# Mutating a nanobody against the acetolactate synthase small subunit

The target was the small, regulatory subunit of acetolactate synthase, an enzyme of branched-chain amino acid synthesis. The site comprised the end of a helix, a short loop and the strand that follows.

Target sequence: MKHTLSILLQNESGALMRVAGLFAARHCNIDSLTVAATRDPAVSQLTLVMHGADDTVEQIIKQTRKLVDVIEVSHPATVAP

Starting nanobody (VHH): EVQLLESGGGEVQPGGSLRLSCAASGFTVSTDDMSWYRQAPGKQREWVSTIEPSGDTEYAESVKGRFTISRDNAKNTLYLQMSSLRAEDTAVYYCAAFIYIRSRGVHRRYWGQGTLVTVKP

Here is the predicted structure of the unmutated complex.
């Protein structure tokens, strides 16, 4: 299943690596990772597209929420008609 | 407005116990993930424990069997019962909530101000 995850992340040394590490530990492949600046230079917007089993991705999202650098998380659901 | 106010920190001898409290306002503690974090001097803030809306709990390995997270829904308060305290537990402890913001479709983290726990050798 293809999943898109949007994360608002503190620009701390190592923060991006910590997020990516959750995926590596779970053998979940990241198809793309986009990092964009926000109006606040201390904060970045991450967009991750990945493939994985639904419950594997839900566990990664849960673990992502525990990371101190993570400010916001959204997991937009796309429903095919 | 979301507010988290920690209390209960202080000095304690090794092997001692403390109970931390986090009074919440602006949301209901039972509807969102509630967590404790800590930051030792010169170290990065680290996750300690989480209680989910279901009541399911999780703990960092360093505190399993010694710390218990709980909540009192009538008082809208989160607790951390700490037992068998060690010198390495010395830190500022932070209450945190990861709250769903319906108008923006995101979960957002909110922090308390912290309460200091000192375990004297």
């Amino acid at each position: 299943m293809k999943h898109t995850l949007s994360i608002l992340l503190q620009n701390e040394s190592g923060a991006l690596m910590r997020v990516a590490g959750l995926f590596a530990a779970r053998h979940c492949n990241i198809d793309s990772l986009t990092v964009a600046a926000t109006r606040d230079p201390a904060v970045s917007q991450l967009t991750l597209v990945m493939h994985g089993a639904d419950d594997t991705v839900e566990q990664i999202i849960k673990q992502t929420r525990k990371l101190v650098d993570v400010i916001e998380v959204s997991h937009p659901a796309t429903v095919a008609p | 407005e979301v507010q988290l106010l920690e209390s209960g920190g202080g000095e304690v001898q090794p092997g001692g116990s403390l109970r931390l409290s986090c009074a919440a306002s602006g949301f209901t503690v039972s509807t969102d993930d509630m967590s404790w974090y800590r930051q030792a001097p010169g170290k990065q803030r680290e996750w300690v424990s989480t209680i989910e809306p279901s009541g399911d709990t999780e703990y960092a390995e360093s505190v399993k069997g010694r710390f218990t997270i709980s909540r009192d829904n009538a008082k809208n308060t989160l607790y951390l019962q700490m037992s068998s305290l060690r010198a390495e537990d010395t830190a500022v402890y932070y209450c945190a909530a990861f709250i769903y913001i319906r108008s923006r479709g995101v979960h957002r983290r909110y922090w308390g101000q912290g309460t200091l726990v000192t375990v004297k050798p």

All structures and binding changes came from computational prediction, and none was measured. Numbering is sequential along each chain and follows no antibody scheme.

In the starting model, the binder's CDR3 loop lay along target strand residues I71 to S74. Binder CDR2 residues E52 and E58 formed salt bridges with K62 and K66 on the target helix, while the framework rested against target K66 and V68. Each step mutated the working design, the best so far, and was compared with it.

## 1. R to H at position 104 and G to L at position 105

Predicted affinity fell sharply with these CDR3 mutations. Binder R104 had formed a salt bridge with target E72, and G105 had only grazed target S74. The variant could not be placed reliably, and the two effects could not be separated.

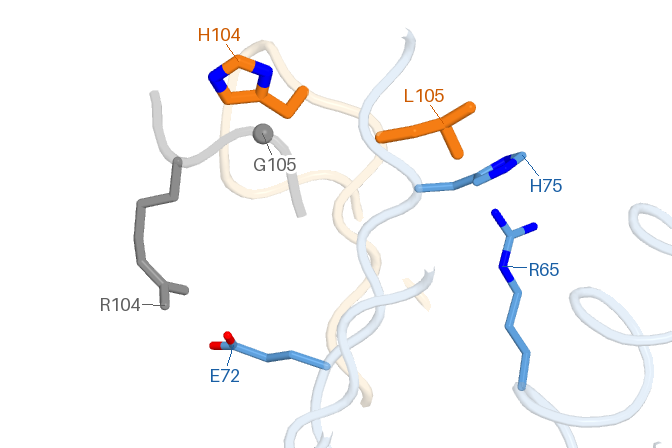
R to H at position 104 and G to L at position 105, overlaid on the earlier pose, with old side chains gray, new ones orange and target R65, E72 and H75 blue. Each close-up shows one of several predicted models, with close polar atoms joined by dashes; the text goes by what most predictions agree on, which may be fewer bonds.

## 2. R to I at position 108

This CDR3 mutation scored far below the working design. Binder R108 had lain against target E72 and paired with its charge, whereas isoleucine gave no dependable pose. A branched, nonpolar side chain probably suited this acidic neighbor poorly.

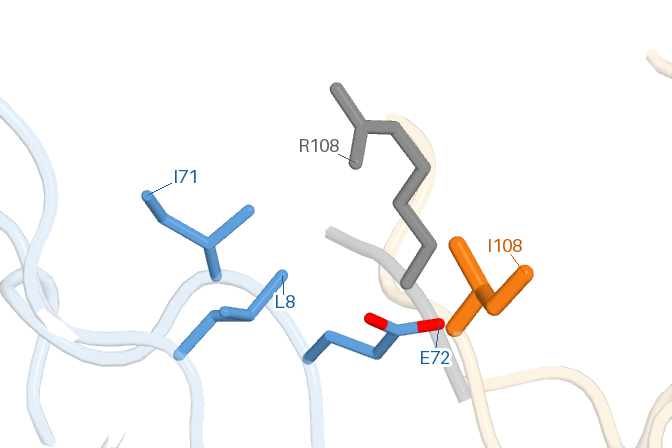
R to I at position 108, beside target L8, I71 and E72.

## 3. R to L at position 109

Leucine at this CDR3 position made a much poorer predicted binder. Binder R109 had hydrogen-bonded to the backbone of target R65, L67 and V70, while its own backbone paired with target I71. Leucine's side chain cannot donate hydrogen bonds, which may explain why the pose became uncertain.

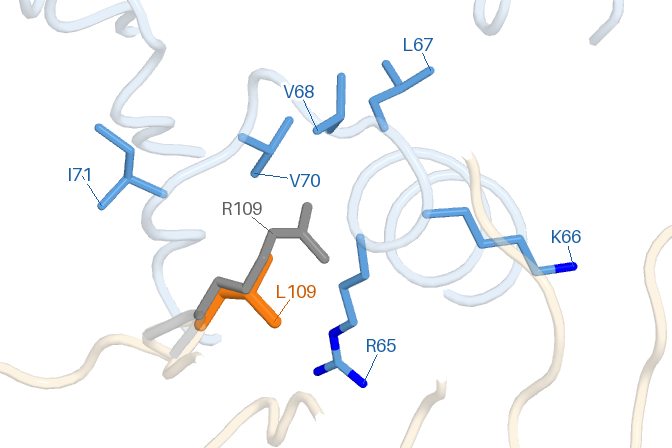
R to L at position 109, among target R65, L67, V70 and I71.

## 4. D to S at position 33 and R to L at position 108

The pair underperformed heavily in silico. Binder D33, in CDR1, had made only marginal contact with target R65, while R108 had engaged target E72. No reliable pose emerged. Another nonpolar residue at 108 was a plausible cause, given step 2, although serine may have contributed.

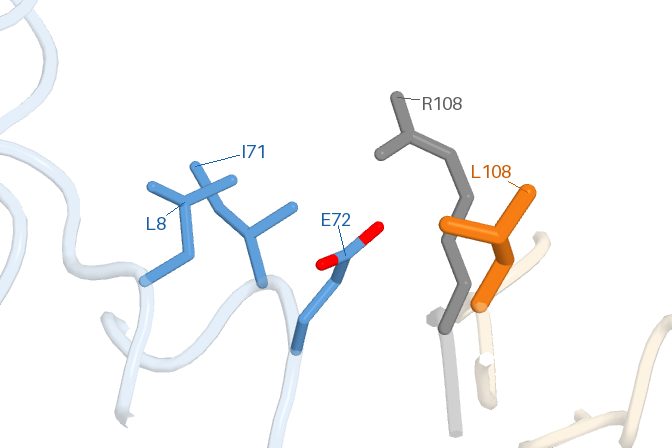
R to L at position 108, near target L8, I71 and E72.

## 5. F to A at position 98 and R to K at position 108

Predicted affinity was far lower with these CDR3 mutations. The ring of binder F98 had rested on target R65, E72 and V73, spanning helix and strand. Alanine removed that bulk, while lysine kept the positive charge that had faced target E72. The variant's placement was too uncertain to interpret.

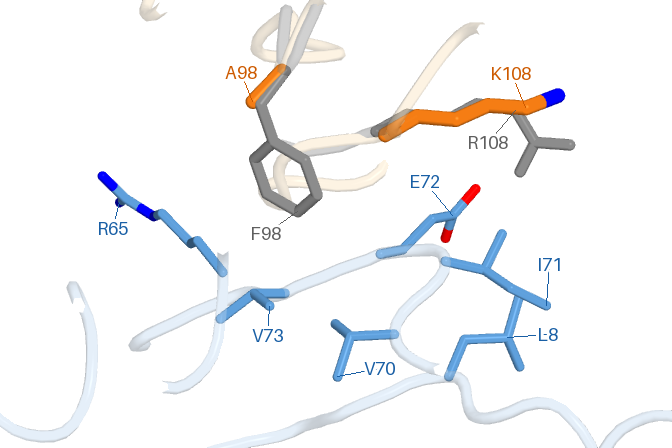
F to A at position 98 and R to K at position 108, overlaid on the earlier pose with target R65, E72 and V73.

## 6. H to Y at position 107 and R to N at position 109

This CDR3 variant scored far below the working design. Binder H107 had leaned on and hydrogen-bonded to target R65, with its backbone paired to target V73. No trustworthy pose remained. Asparagine may have been too short to replace R109's bonds to the target backbone, but the larger tyrosine could also have interfered.

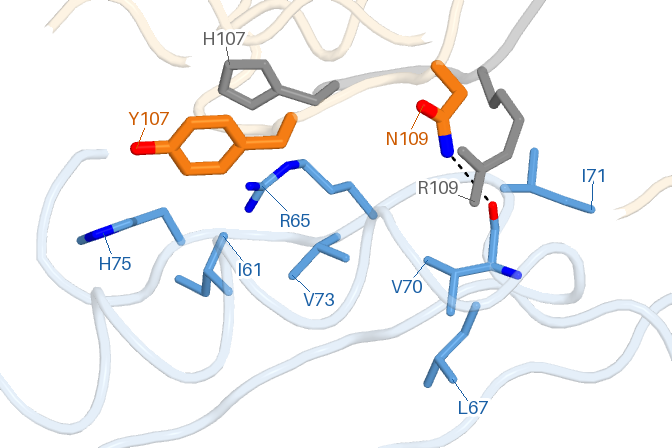
H to Y at position 107 and R to N at position 109, with target R65, L67, V70 and V73.

## 7. R to K at position 108

Predicted affinity was essentially unchanged, and the starting sequence remained the working design. Binder K108 still lay against target E72 but formed no salt bridge. A long, positive side chain therefore seemed sufficient. The result also pointed to the loss of binder F98 as the main problem in step 5.

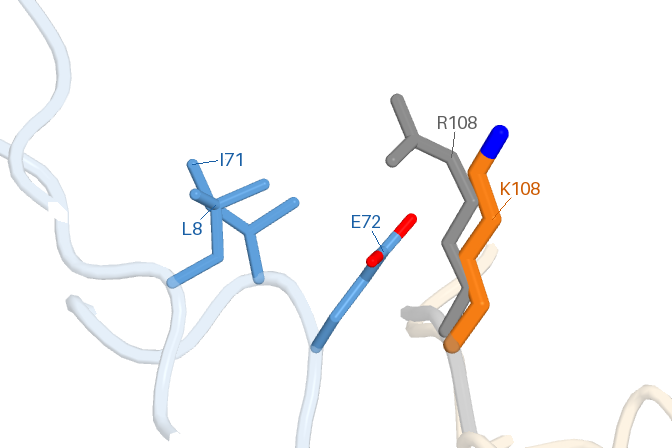
R to K at position 108, next to target L8, I71 and E72.

## 8. G to T at position 105

The threonine variant underperformed in silico. Binder T105 reached target V79, and binder R102 replaced R104 in the salt bridge to target E72. Meanwhile, binder F98 lost contact with target V73, and binder V106 with target S74. Adding a side chain here appeared to disturb the fit of CDR3 along the strand.

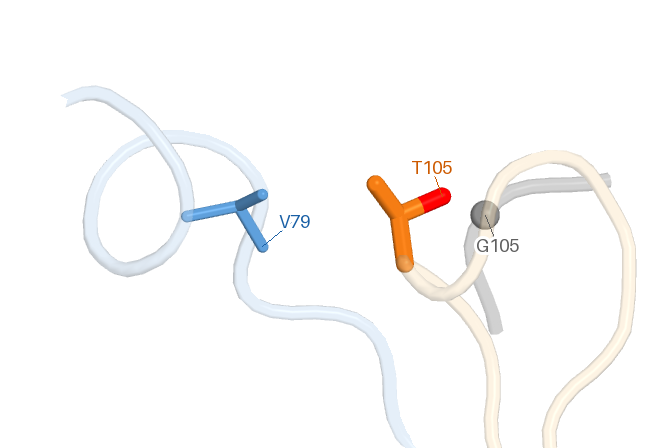
G to T at position 105, with target V79.

## 9. H to E at position 107

Predicted affinity rose, and the mutation entered the working design. Binder E107 formed a salt bridge with target R65 in place of histidine's hydrogen bond and packing, and kept the backbone pairing with target V73. The backbone of binder G105 also gained a hydrogen bond to target S74. Matching the arginine with an opposite charge was the likely benefit.

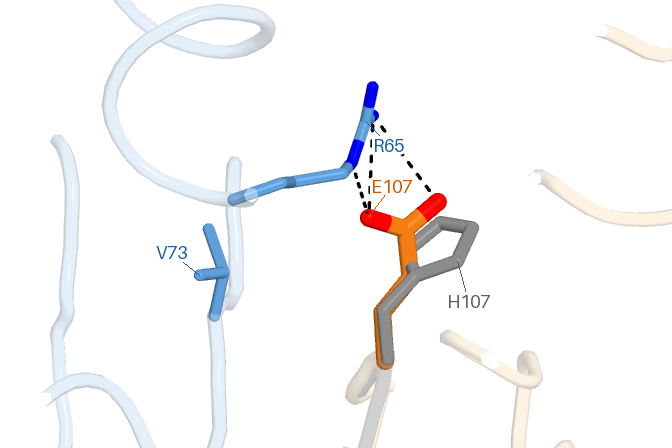
H to E at position 107, beside target R65 and V73.

## 10. G to H at position 105 and R to L at position 109

Together these gave a far poorer predicted binder. Binder G105 had bonded to target S74, and R109 to the backbone around the target loop, but the variant had no credible pose. Leucine at 109 had already been damaging alone in step 3, so histidine's share was unclear.

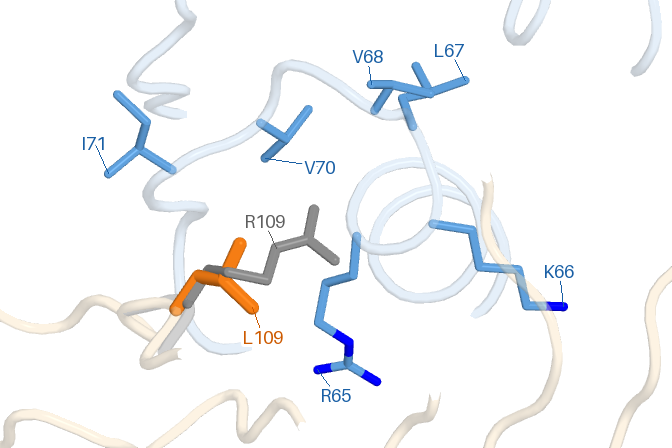
R to L at position 109, facing target R65, L67, V68 and V70.

## 11. E to F at position 52 and V to L at position 106

This pair outperformed the working design in silico, and both mutations were carried forward. In CDR2, binder F52 stayed against target K62 but gave up glutamate's salt bridge. In CDR3, L106 touched target E72 and S74 as valine had, and binder E107 gained packing against target R65. Larger nonpolar groups may have covered these target side chains better, though neither mutation was tested alone.

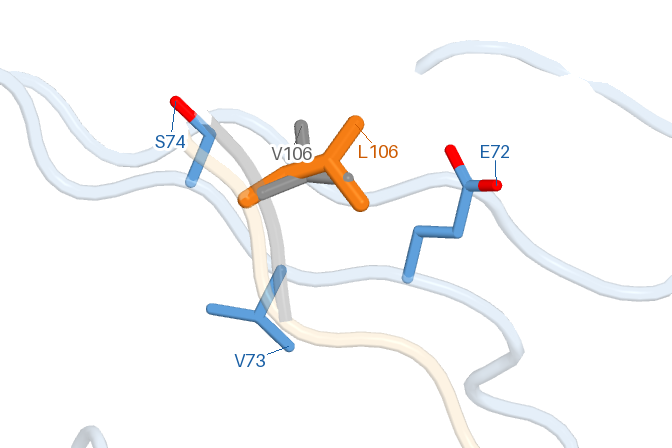
V to L at position 106, along target E72, V73 and S74.

## 12. R to K at position 109

Lysine scored about level with the working design and was not adopted. Binder K109 lost the hydrogen bond to the backbone of target R65 but kept those to L67, V70 and I71. Unlike leucine, it offered a long side chain ending in a hydrogen-bond donor, which apparently sufficed.

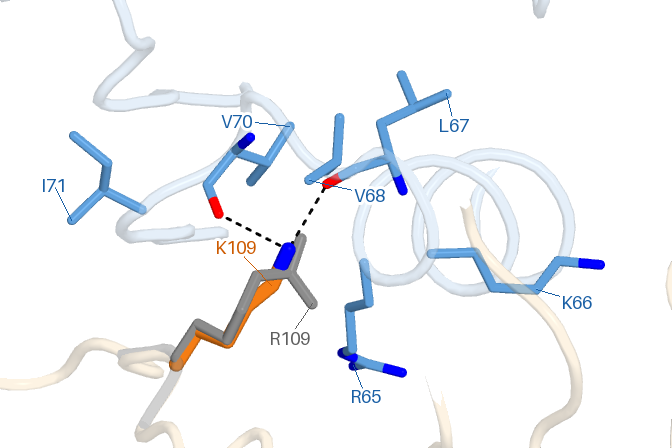
R to K at position 109, among target R65, L67, V70 and I71.

## 13. D to Q at position 33 and R to K at position 109

Predicted affinity was higher, and this variant became the working design. Binder D33 had by now formed a salt bridge with target R65. Q33 instead hydrogen-bonded to and lay against R65, and also bonded to the backbone of target K62. Binder K109 exchanged arginine's bond to the backbone of target R65 for one to that of V68.

Elsewhere, binder E58 gained a hydrogen bond to target Q63 and binder F98 reached target I71, while binder E107 lost its packing against R65. Since lysine alone had been neutral, the longer reach of glutamine probably drove the gain, possibly in concert with K109.

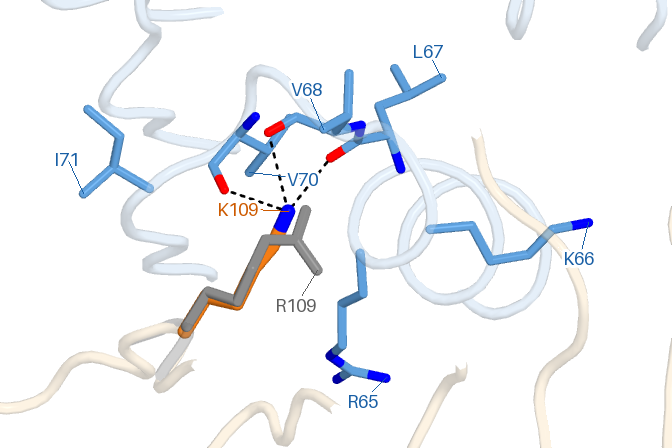
R to K at position 109, with target R65, L67, V68 and V70.

## 14. F to L at position 98 and R to S at position 108

Predicted affinity fell steeply. Binder F98 had covered target R65 and V70 through V73, and R108 had paired with target E72. With smaller residues at both positions, no reliable pose was found. The loss of the ring, of the long positive side chain or of both could have been responsible.

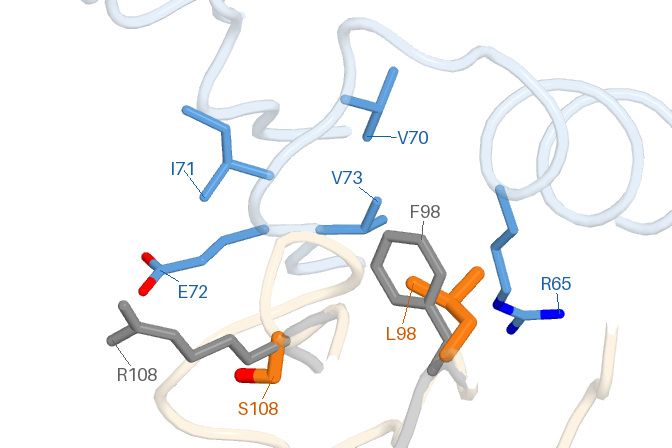
F to L at position 98 and R to S at position 108, overlaid on the earlier pose with target R65 and V70 through V73.

## 15. Q to W at position 33 and R to Y at position 104

The variant scored far below the working design. Binder W33 lay against target K62 and R65 without glutamine's hydrogen bonds, and Y104 lost the salt bridge to target E72 and found no lasting partner. The contacts gained in step 13 by binder E58, F98 and K109 also disappeared, suggesting a wider shift in fit.

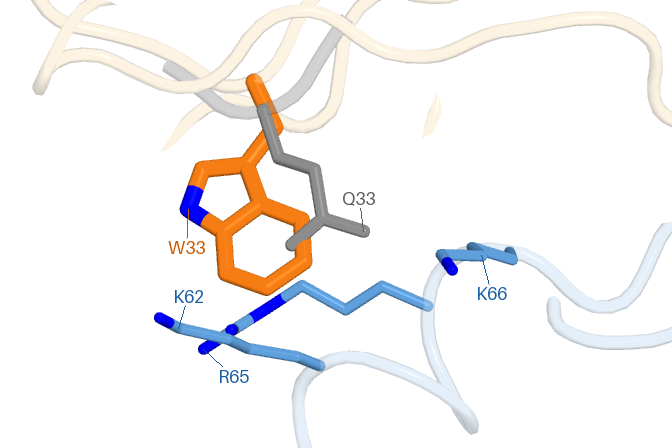
Q to W at position 33, near target K62, R65 and K66.

## 16. R to Q at position 104

Predicted affinity held about steady, and the working design was retained. Binder Q104 lost the salt bridge to target E72 and made no persistent contact, while binder T50 came to rest against target K66. The bridge thus seemed dispensable, making tryptophan the likelier cause of the drop in step 15.

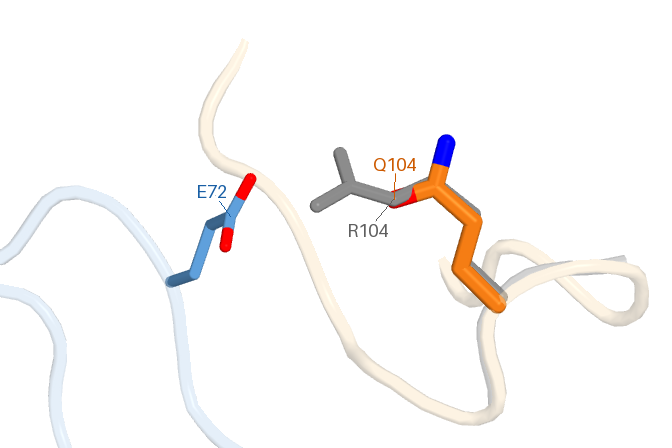
R to Q at position 104, with target E72.

## The resulting design

The best design came from step 13 and was a far better predicted binder than the start, with a confidently modelled interface. It carried D to Q at position 33, E to F at position 52, V to L at position 106, H to E at position 107 and R to K at position 109.

Final sequence: EVQLLESGGGEVQPGGSLRLSCAASGFTVSTDQMSWYRQAPGKQREWVSTIFPSGDTEYAESVKGRFTISRDNAKNTLYLQMSSLRAEDTAVYYCAAFIYIRSRGLERKYWGQGTLVTVKP

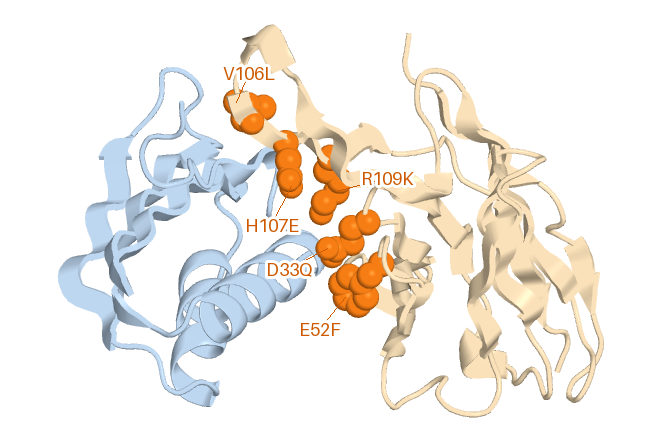
The final complex, with the target pale blue, the binder pale orange and side chains that differ from the start as orange spheres.

## What the target wants from a binder

The predictions favored a CDR3 whose backbone paired with the target strand through binder positions 107 and 109. Its preferred side chains were phenylalanine at 98 to span helix and strand, glutamate at 107 opposite target R65, and arginine or lysine at both 108, beside target E72, and 109, donating hydrogen bonds to the target loop's backbone.

At the helix, the favored design used a hydrogen-bonding glutamine at binder position 33, with binder Y37, W47 and E58 around target K66. Binder Y37, R45 and W111 covered target V68 in the loop, although none of the residues around K66 or V68 was varied. Phenylalanine at 52 and leucine at 106 were favored as a pair, and position 104 tolerated glutamine.

The predictions disfavored nonpolar replacements at binder positions 108 and 109, and threonine in place of G105. Other side chains at 105, smaller residues at 98 and tryptophan at 33 also appeared best avoided, though that evidence came from paired mutations.